# Editing a minibinder against small ribosomal subunit protein bS16

The target is small ribosomal subunit protein bS16 from the Bacteroidota/Chlorobiota group.

Target sequence: MSVKLRMRRMGRKKIPVFSIVATDSRNARDGRYIEDLGRYYPLEQPATVQVDEERVLYWLENGAQPSDTVRSLISKRGLMLHHHLKKKGKSPEQIAEAVDEHIQRLEEKGEDIKMTAEMRRAQAIEEERERAAELEEQRRKEEEERRKAEEEAKAKAEAEAKAAEEKAAAEAEEDADESDTADADAAEVEAADDADAAEATDEDAADESDDTPKSDA

Starting binder sequence: SEEEDFETLEYYKEQVKQQARQLIEEIRAMGIEDPEELERRMQEAAKHYFDLFSFMIPPFIESEPGLSEEFYRRAEELRQRFGRELQEIVRQ

Predicted structure:
Amino acid sequence: MSVKLRMRRMGRKKIPVFSIVATDSRNARDGRYIEDLGRYYPLEQPATVQVDEERVLYWLENGAQPSDTVRSLISKRGLMLHHHLKKKGKSPEQIAEAVDEHIQRLEEKGEDIKMTAEMRRAQAIEEERERAAELEEQRRKEEEERRKAEEEAKAKAEAEAKAAEEKAAAEAEEDADESDTADADAAEVEAADDADAAEATDEDAADESDDTPKSDA
Amino acid sequence: SEEEDFETLEYYKEQVKQQARQLIEEIRAMGIEDPEELERRMQEAAKHYFDLFSFMIPPFIESEPGLSEEFYRRAEELRQRFGRELQEIVRQ
């Protein structure tokens, strides 16, 4: 006798309720069955499965083949594992322990799926933090380069001023009276430099407040 | 008849779809600020109900002797159409 465990539609017109039945595979697809093993109520919240576990195991021991849907439902209840271990000669206590571990692993895989999603979210946040840190480092490097360029320009201006002073001193040794007008021009240049420094400070402050890449994350 | 059986299967789909729409609308109403989290939750709901209807088809077909090959084809088309309908609900 070849027996299958399959689902059978109940209440054909309105409510999706299924029975789980043992059936002879030689029978036509006319809905005849050997034994009613339980019910499946897919639209209940939560979905409800009611099975006679002892009778399911009996049929499995007698070589019954569950359909894919029945296999899915009874596997979640540990009945496929129970049947397997009983065939291996395990004791009832060993079987109970293994079935409990199997059910716990299924629950942990559900929690592991949540944990994997949470870990991916945490990874995305860390990548955003790293990107923000790279932008901040790039900004510091640009600021450092600006400072170095400013120092180099200052040193170059000092060298040019020193060279011009040496040149003027050399010319003054030849013609002593020509240097008097240079002092007046030097005073005018110093006043202009002070005005430029004030404007540069305002520009730098505005750029710092606009650099908020953290809010774009 | 086969047509009555297919109408019953369509009725099952509509019942599952109604539950899916209700849950997805509740998810939208939760005020989730992260668009990726909102999309993830809606897609999980859609997947849950797609799988639910999909699991009802094999036992439905197995319980109805004498169904034609055309009925099997129509049932698979209905399953695929339901997948698209769920994505339309998510996009609303």

All structures and outcomes here are computed rather than measured, with each edit judged by comparing predicted interfaces.

## 1. Tyr12Trp

The starting design is the first parent. Its Tyr12, in helix 1, rests against Ile15 and Pro16 in a target loop. With tryptophan here, the variant ranks higher and becomes the parent.

The binder shifts its pose, and Trp12 contacts target Arg9, Pro16 and Phe18 while hydrogen bonding to the backbone of Lys13. The larger ring probably helps by spanning the loop and the neighbouring strands.

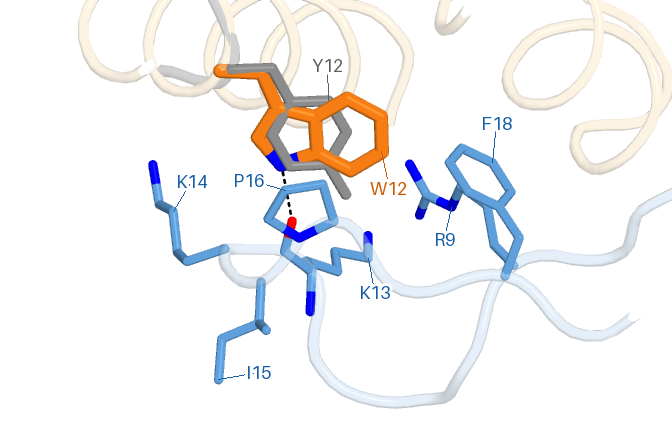
Tyr12Trp with the old binder laid onto the new pose, showing the old side chain in gray, the new in orange, and target Arg9, Lys13, Lys14, Ile15, Pro16 and Phe18 in blue. Here and below, any dashes link polar atoms that lie close in one sampled model; the text follows the consensus of the predictions, so the two can differ.

## 2. Pro59Tyr

Binder Pro59, in helix 2, sits against target Met7, Phe18 and Thr69. Replacing it with tyrosine makes predicted binding much weaker, so the parent stays.

Tyr59 reaches target Phe18, Tyr40, Thr69 and Leu73 and hydrogen bonds to the Thr69 backbone. However, it leaves Met7, and binder Phe55 loses its own contact with Thr69. The bulky ring may be competing for space that its neighbour already uses.

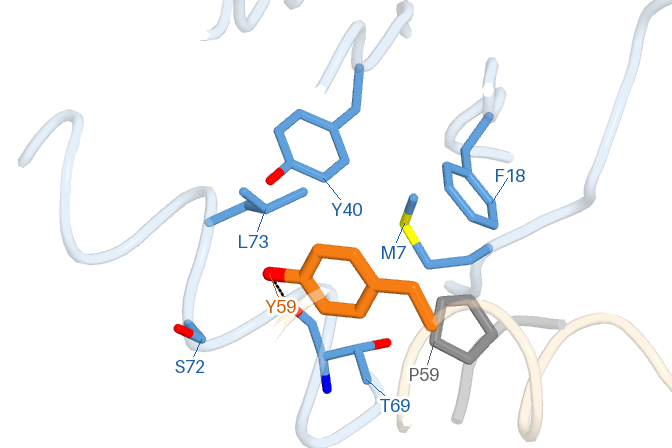
Pro59Tyr beside target Met7, Phe18, Tyr40, Thr69, Ser72 and Leu73.

## 3. Gln22Glu/Glu44Asp

Binder Gln22, in helix 1, has no consistent target partner, while Glu44, in helix 2, lies near the similarly charged target Asp112. Together the edits are predicted to be neutral, and neither is kept.

Glu22 also finds no lasting partner, and Asp44 only grazes target Lys114 and Met115. Both positions appear peripheral.

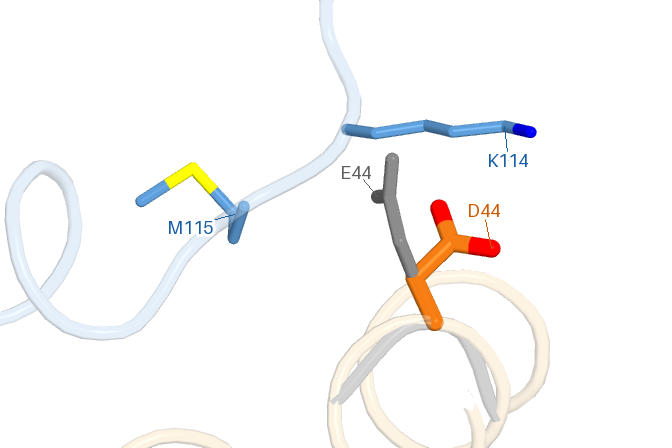
Glu44Asp near target Lys114 and Met115, with the old binder laid onto the new pose.

## 4. Glu4Asp

Glu4, early in binder helix 1, forms a salt bridge with target Lys13. The aspartate variant ranks lower and is set aside.

Asp4 hardly reaches Lys13. Binder Trp12 also loses its hydrogen bond to that residue's backbone, although binder Glu62 gains one to the backbone of target Met7. Aspartate keeps the charge but is a methylene shorter, which probably leaves it too short for the salt bridge.

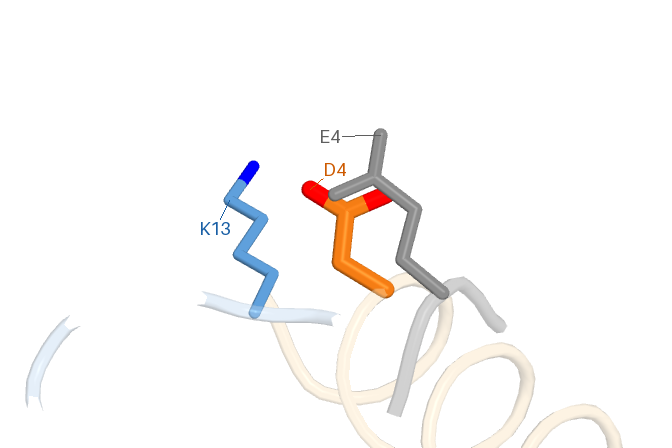
Glu4Asp beside target Lys13.

## 5. Pro65Gln

Pro65, in the loop after binder helix 2, makes only glancing contact with target Arg29. Predicted affinity is much lower with glutamine, and proline is retained.

Gln65 settles against target Ala28 in a shifted pose. Binder Phe55 loses target Thr69, binder Met56 loses target Pro16, and the Trp12 hydrogen bond moves from target Lys13 to Lys14. Proline restricts the backbone, so its likely role is to shape the loop in a way that keeps helix 2 seated.

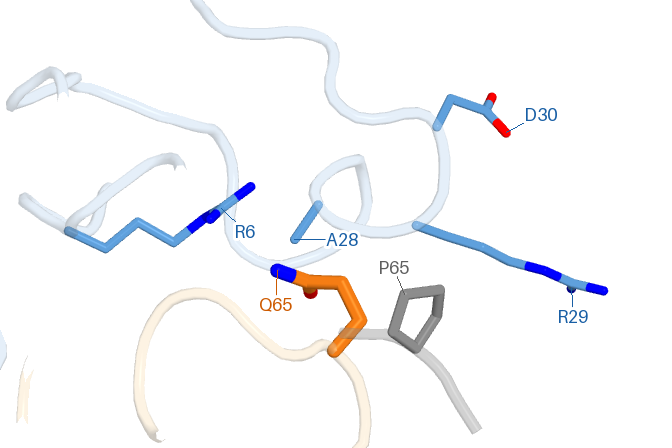
Pro65Gln with target Arg6, Ala28, Arg29 and Asp30.

## 6. Met56Lys

Met56, in binder helix 2, nestles against target Pro16 and Pro42. The edit to lysine is predicted to be strongly deleterious and is dropped.

The variant cannot be placed reliably on the target, so its contacts are unknown. A plausible cause is the cost of burying a charged amine against nonpolar proline rings.

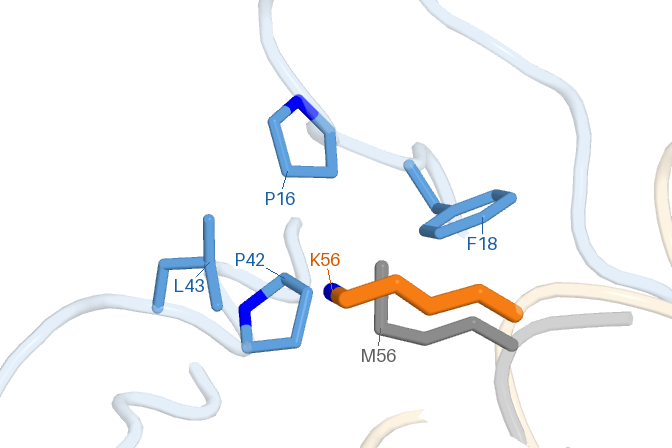
Met56Lys laid onto the parent's pose, with target Pro16, Phe18, Pro42 and Leu43.

## 7. Ser63Ala

Ser63, at the end of binder helix 2, touches target Arg9 and hydrogen bonds to its backbone. With alanine, the variant ranks far lower, leaving the parent unchanged.

Ala63 contacts target Met7, Arg8, Arg9 and Phe18, but the hydrogen bond is gone. So are the salt bridge from binder Glu64 to Arg9, the contact of binder Pro59 with Met7, and the Trp12 bond to target Lys13. The serine hydroxyl may help align this end of the helix with the target strand.

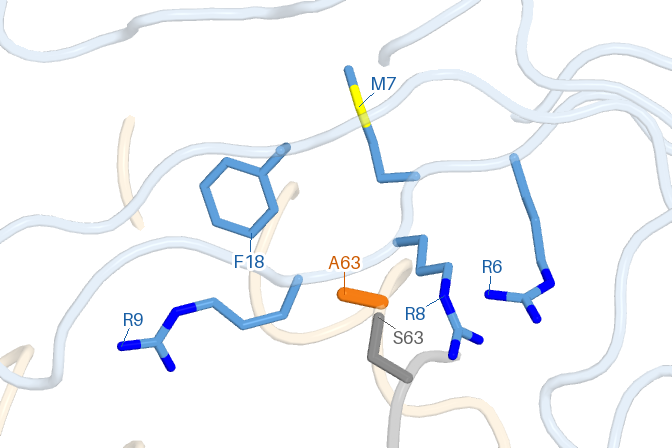
Ser63Ala with target Arg6, Met7, Arg8, Arg9 and Phe18.

## 8. Arg40Phe

Arg40, in binder helix 2, pairs with target Asp112 in a salt bridge. Phenylalanine gives much weaker predicted binding and is not carried forward.

Phe40 has no stable target contact, and the pose changes, bringing binder Met30 against target Ile125. Losing the charge pair probably removes a restraint that an uncharged ring cannot supply.

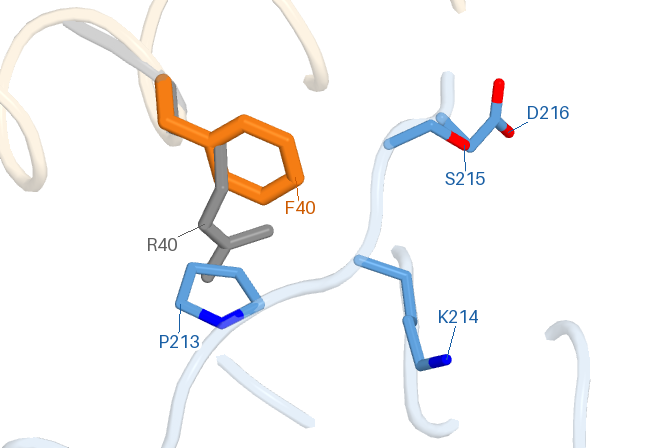
Arg40Phe with target Pro213, Lys214, Ser215 and Asp216, the old binder laid onto the new pose.

## 9. Ser63Leu

This edit puts leucine in place of binder Ser63, which lies against target Arg9 and bonds to its backbone. Predicted affinity is lower, so serine stays.

Leu63 lies along target Arg8 and Arg9 in an altered pose. Like alanine, it has no hydroxyl, suggesting that a small polar side chain suits this spot. Leucine's greater surface may explain why it costs less than alanine.

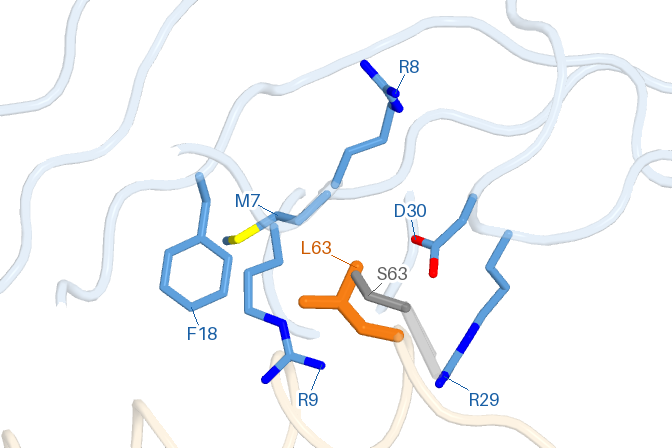
Ser63Leu with target Met7, Arg8, Arg9, Phe18, Arg29 and Asp30.

## 10. Phe55Tyr

Phe55, in binder helix 2, covers a patch formed by target Met7, Tyr40, Thr69, Ser72 and Leu73. The tyrosine variant ranks below the parent and is discarded.

Tyr55 merely brushes Tyr40, and the Trp12 hydrogen bond switches from target Lys13 to Lys14. The added hydroxyl probably finds neither room nor a good partner in this largely nonpolar patch.

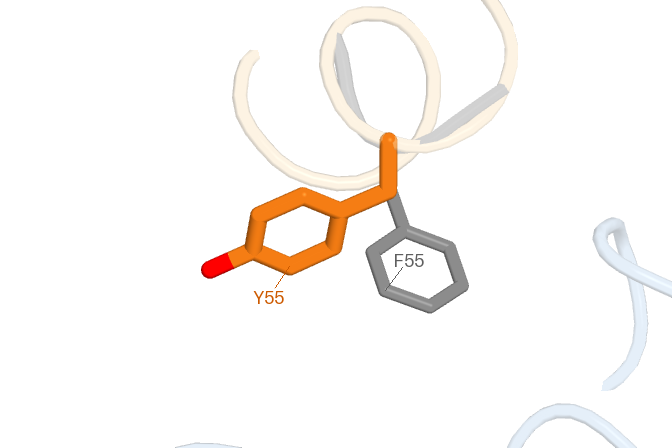
Phe55Tyr, with the old binder laid onto the new pose.

## 11. Trp12Glu

Binder Trp12 lies against target Arg9, Pro16 and Phe18 and bonds to the Lys13 backbone. Glutamate here is predicted to be highly deleterious, and tryptophan remains.

No dependable pose emerges for this variant. Although basic target residues are nearby, the order of tryptophan above tyrosine, with glutamate faring poorly, suggests that this position needs broad aromatic surface more than complementary charge.

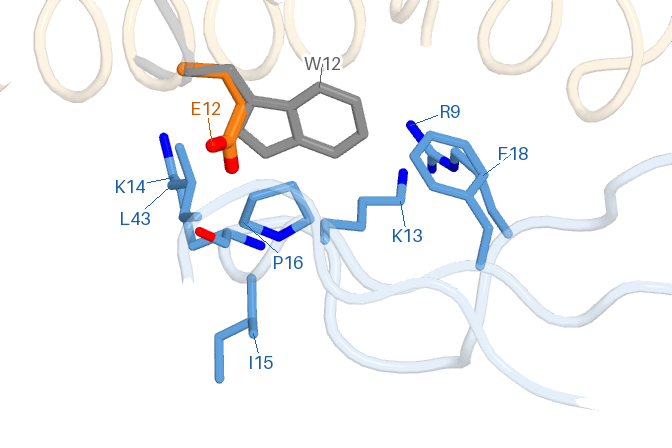
Trp12Glu laid onto the parent's pose, with target residues including Arg9, Lys13, Pro16 and Phe18.

## 12. Tyr72Gln

Tyr72, in binder helix 3, just skims target Arg29. Changing it to glutamine yields a variant that ranks far lower, and the parent stands.

Gln72 makes no persistent target contact, and the binder repositions. Binder Thr8 and Phe60 meet target Pro16, Trp12 trades target Phe18 and its Lys13 bond for Leu43, and Phe55 leaves target Thr69. Tyrosine's faint target contact does not explain so large an effect; it may instead support the binder's own helical packing.

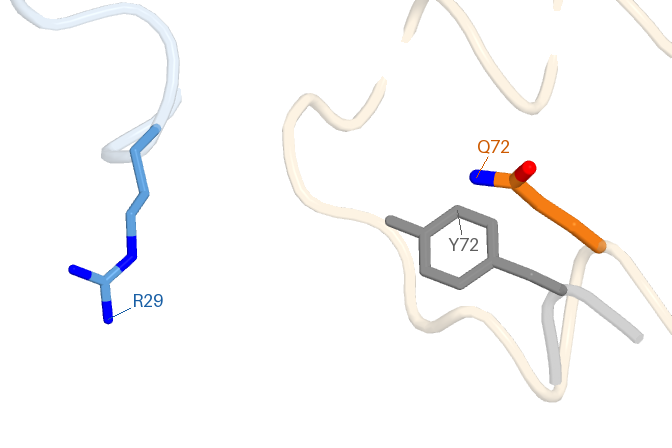
Tyr72Gln beside target Arg29.

## 13. Glu62Arg

Glu62, in binder helix 2, lightly touches target Arg6, Met7 and Ser67. Predicted binding is stronger with arginine, and this variant, which also carries Trp12, becomes the parent.

Arg62 sits near target Arg6, where like charges would ordinarily repel. The contacts do not account for the gain.

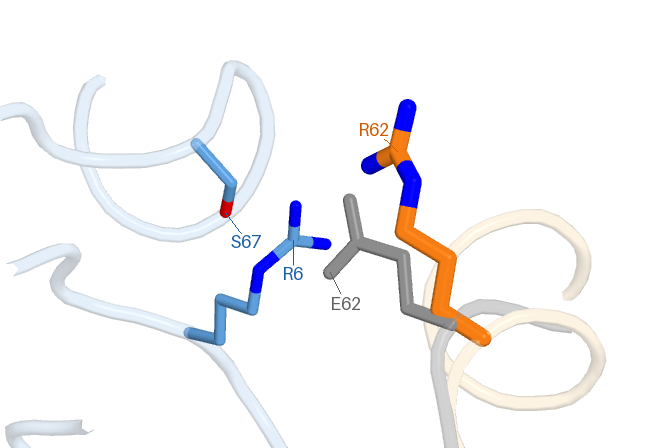
Glu62Arg with target Arg6 and Ser67, the old binder laid onto the new pose.

## 14. Met30Tyr/Ala45Asn

Neither Met30, in binder helix 1, nor Ala45, in helix 2, contacts the target consistently. The combined edits give much lower predicted affinity, and both are left behind.

The variant's placement on the target is uncertain. Asparagine favors helices less than alanine does, and tyrosine is bulkier than methionine, so the binder's fold may be disturbed. The effect cannot be assigned to either edit alone.

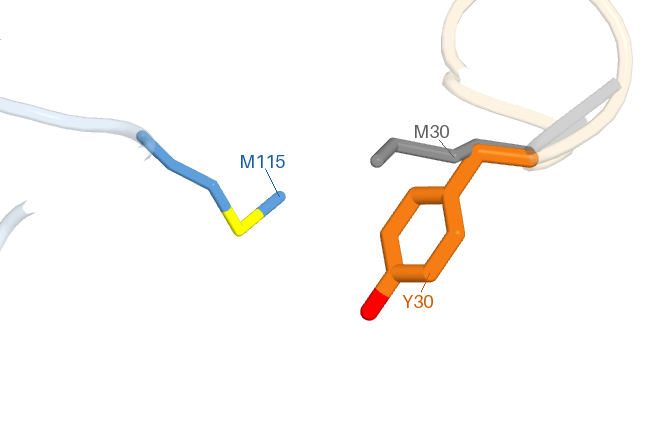
Met30Tyr laid onto the parent's pose, near target Met115.

## 15. Pro59Thr/Arg62Glu

In binder helix 2, Pro59 contacts target Met7, Phe18 and Thr69, while Arg62 lies near target Arg6. Introducing threonine and restoring glutamate is predicted to be beneficial, making this variant the parent.

Thr59 keeps Met7 and Phe18. Glu62 now rests against target Met7 and hydrogen bonds to its backbone, as well as to Ser67 and Thr69. Binder Pro58 gains target Thr69, Met56 gains target Leu43, and Trp12 bonds to the target Lys14 backbone. Target Arg9 loses its salt bridge with binder Asp5 and its backbone bond with Ser63.

This sequence differs from variant 1 only by Pro59Thr, and Glu62 is scarcely engaged there. Replacing proline therefore probably lets the helix adjust so that glutamate reaches its partners. Threonine is untested alongside Arg62.

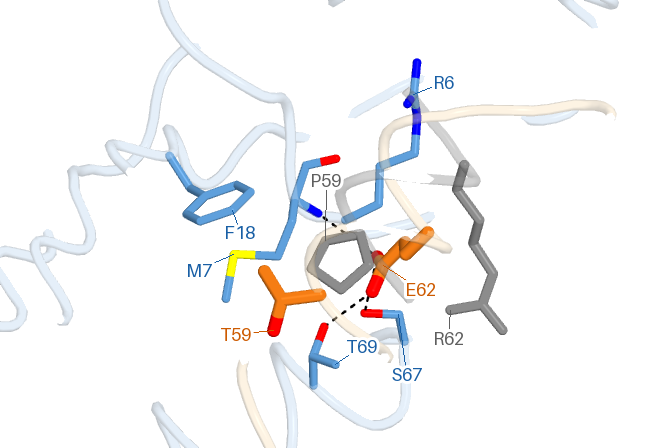
Pro59Thr/Arg62Glu with target Arg6, Met7, Phe18, Ser67 and Thr69.

## 16. Phe55Ile/Phe60Leu

Along binder helix 2, Phe55 contacts target Tyr40, Thr69, Ser72 and Leu73, and Phe60 leans on target Arg9. With both rings replaced by aliphatic side chains, the variant ranks far lower and is not kept.

Ile55 retains only Tyr40, and Leu60 makes marginal contact with target Arg9 and Phe18. Binder Asp5 regains its salt bridge with Arg9, while Glu62 moves its packing from target Met7 to Thr69. The smaller side chains probably cover too little surface, though their separate effects are unknown.

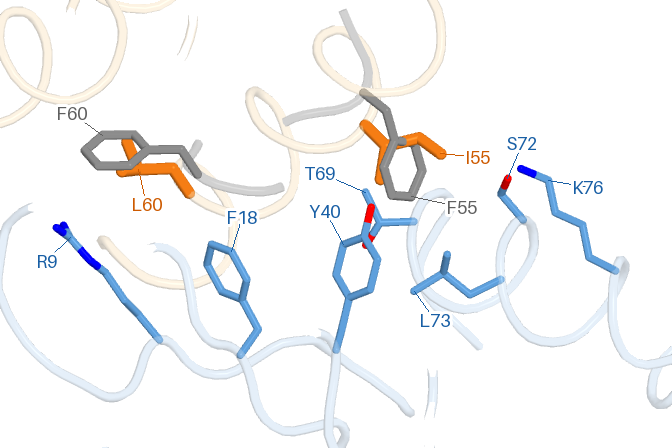
Phe55Ile/Phe60Leu with target Arg9, Phe18, Tyr40, Thr69, Ser72, Leu73 and Lys76.

## The final design

The best design is variant 15, which differs from the start by Tyr12Trp/Pro59Thr. It ranks far higher than the starting design, and its interface is predicted with confidence.

Final binder sequence: SEEEDFETLEYWKEQVKQQARQLIEEIRAMGIEDPEELERRMQEAAKHYFDLFSFMIPTFIESEPGLSEEFYRRAEELRQRFGRELQEIVRQ

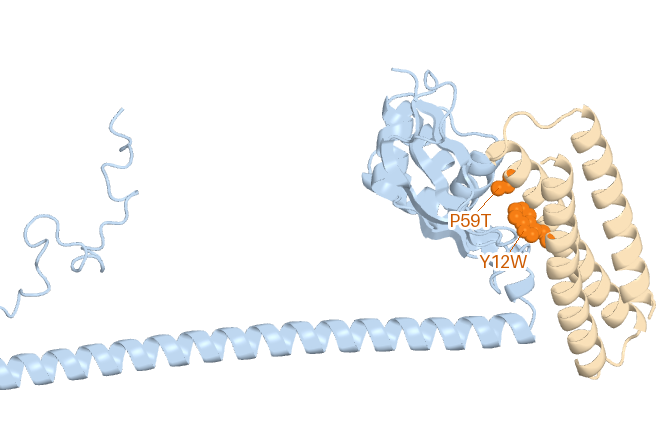
The final complex, with the target pale blue, the binder pale orange, and the Tyr12Trp/Pro59Thr side chains as orange spheres.

## What this target wants from a binder

The predictions favor a largely nonpolar core contributed by binder helices 1 and 2. Position 12 does best with a large aromatic, tryptophan, against target Pro16 and Phe18. Position 55 prefers phenylalanine against target Tyr40, Thr69, Ser72 and Leu73, and position 56 suits an uncharged chain such as methionine against target Pro16, Pro42 and Leu43.

Toward the end of helix 2, they favor a compact threonine at 59, accompanied by Glu62 bonding to target Met7, Ser67 and Thr69. Binder Phe60, Ser63 and Glu64 gather around target Arg9, offering an aromatic ring, a small polar group and a negative charge. Serine outranks both nonpolar replacements tried, although its hydrogen bond is absent from the final design.

The predictions argue against charge at binder position 12 or 56, a bulky ring at 59, a hydroxyl on Phe55, and removing the rings at 55 and 60 together. They also favor keeping Glu4 and Arg40, whose replacements break salt bridges, and leaving Pro65, Tyr72 and the Met30 and Ala45 pair alone, since residues with little target contact may still hold the binding surface in shape.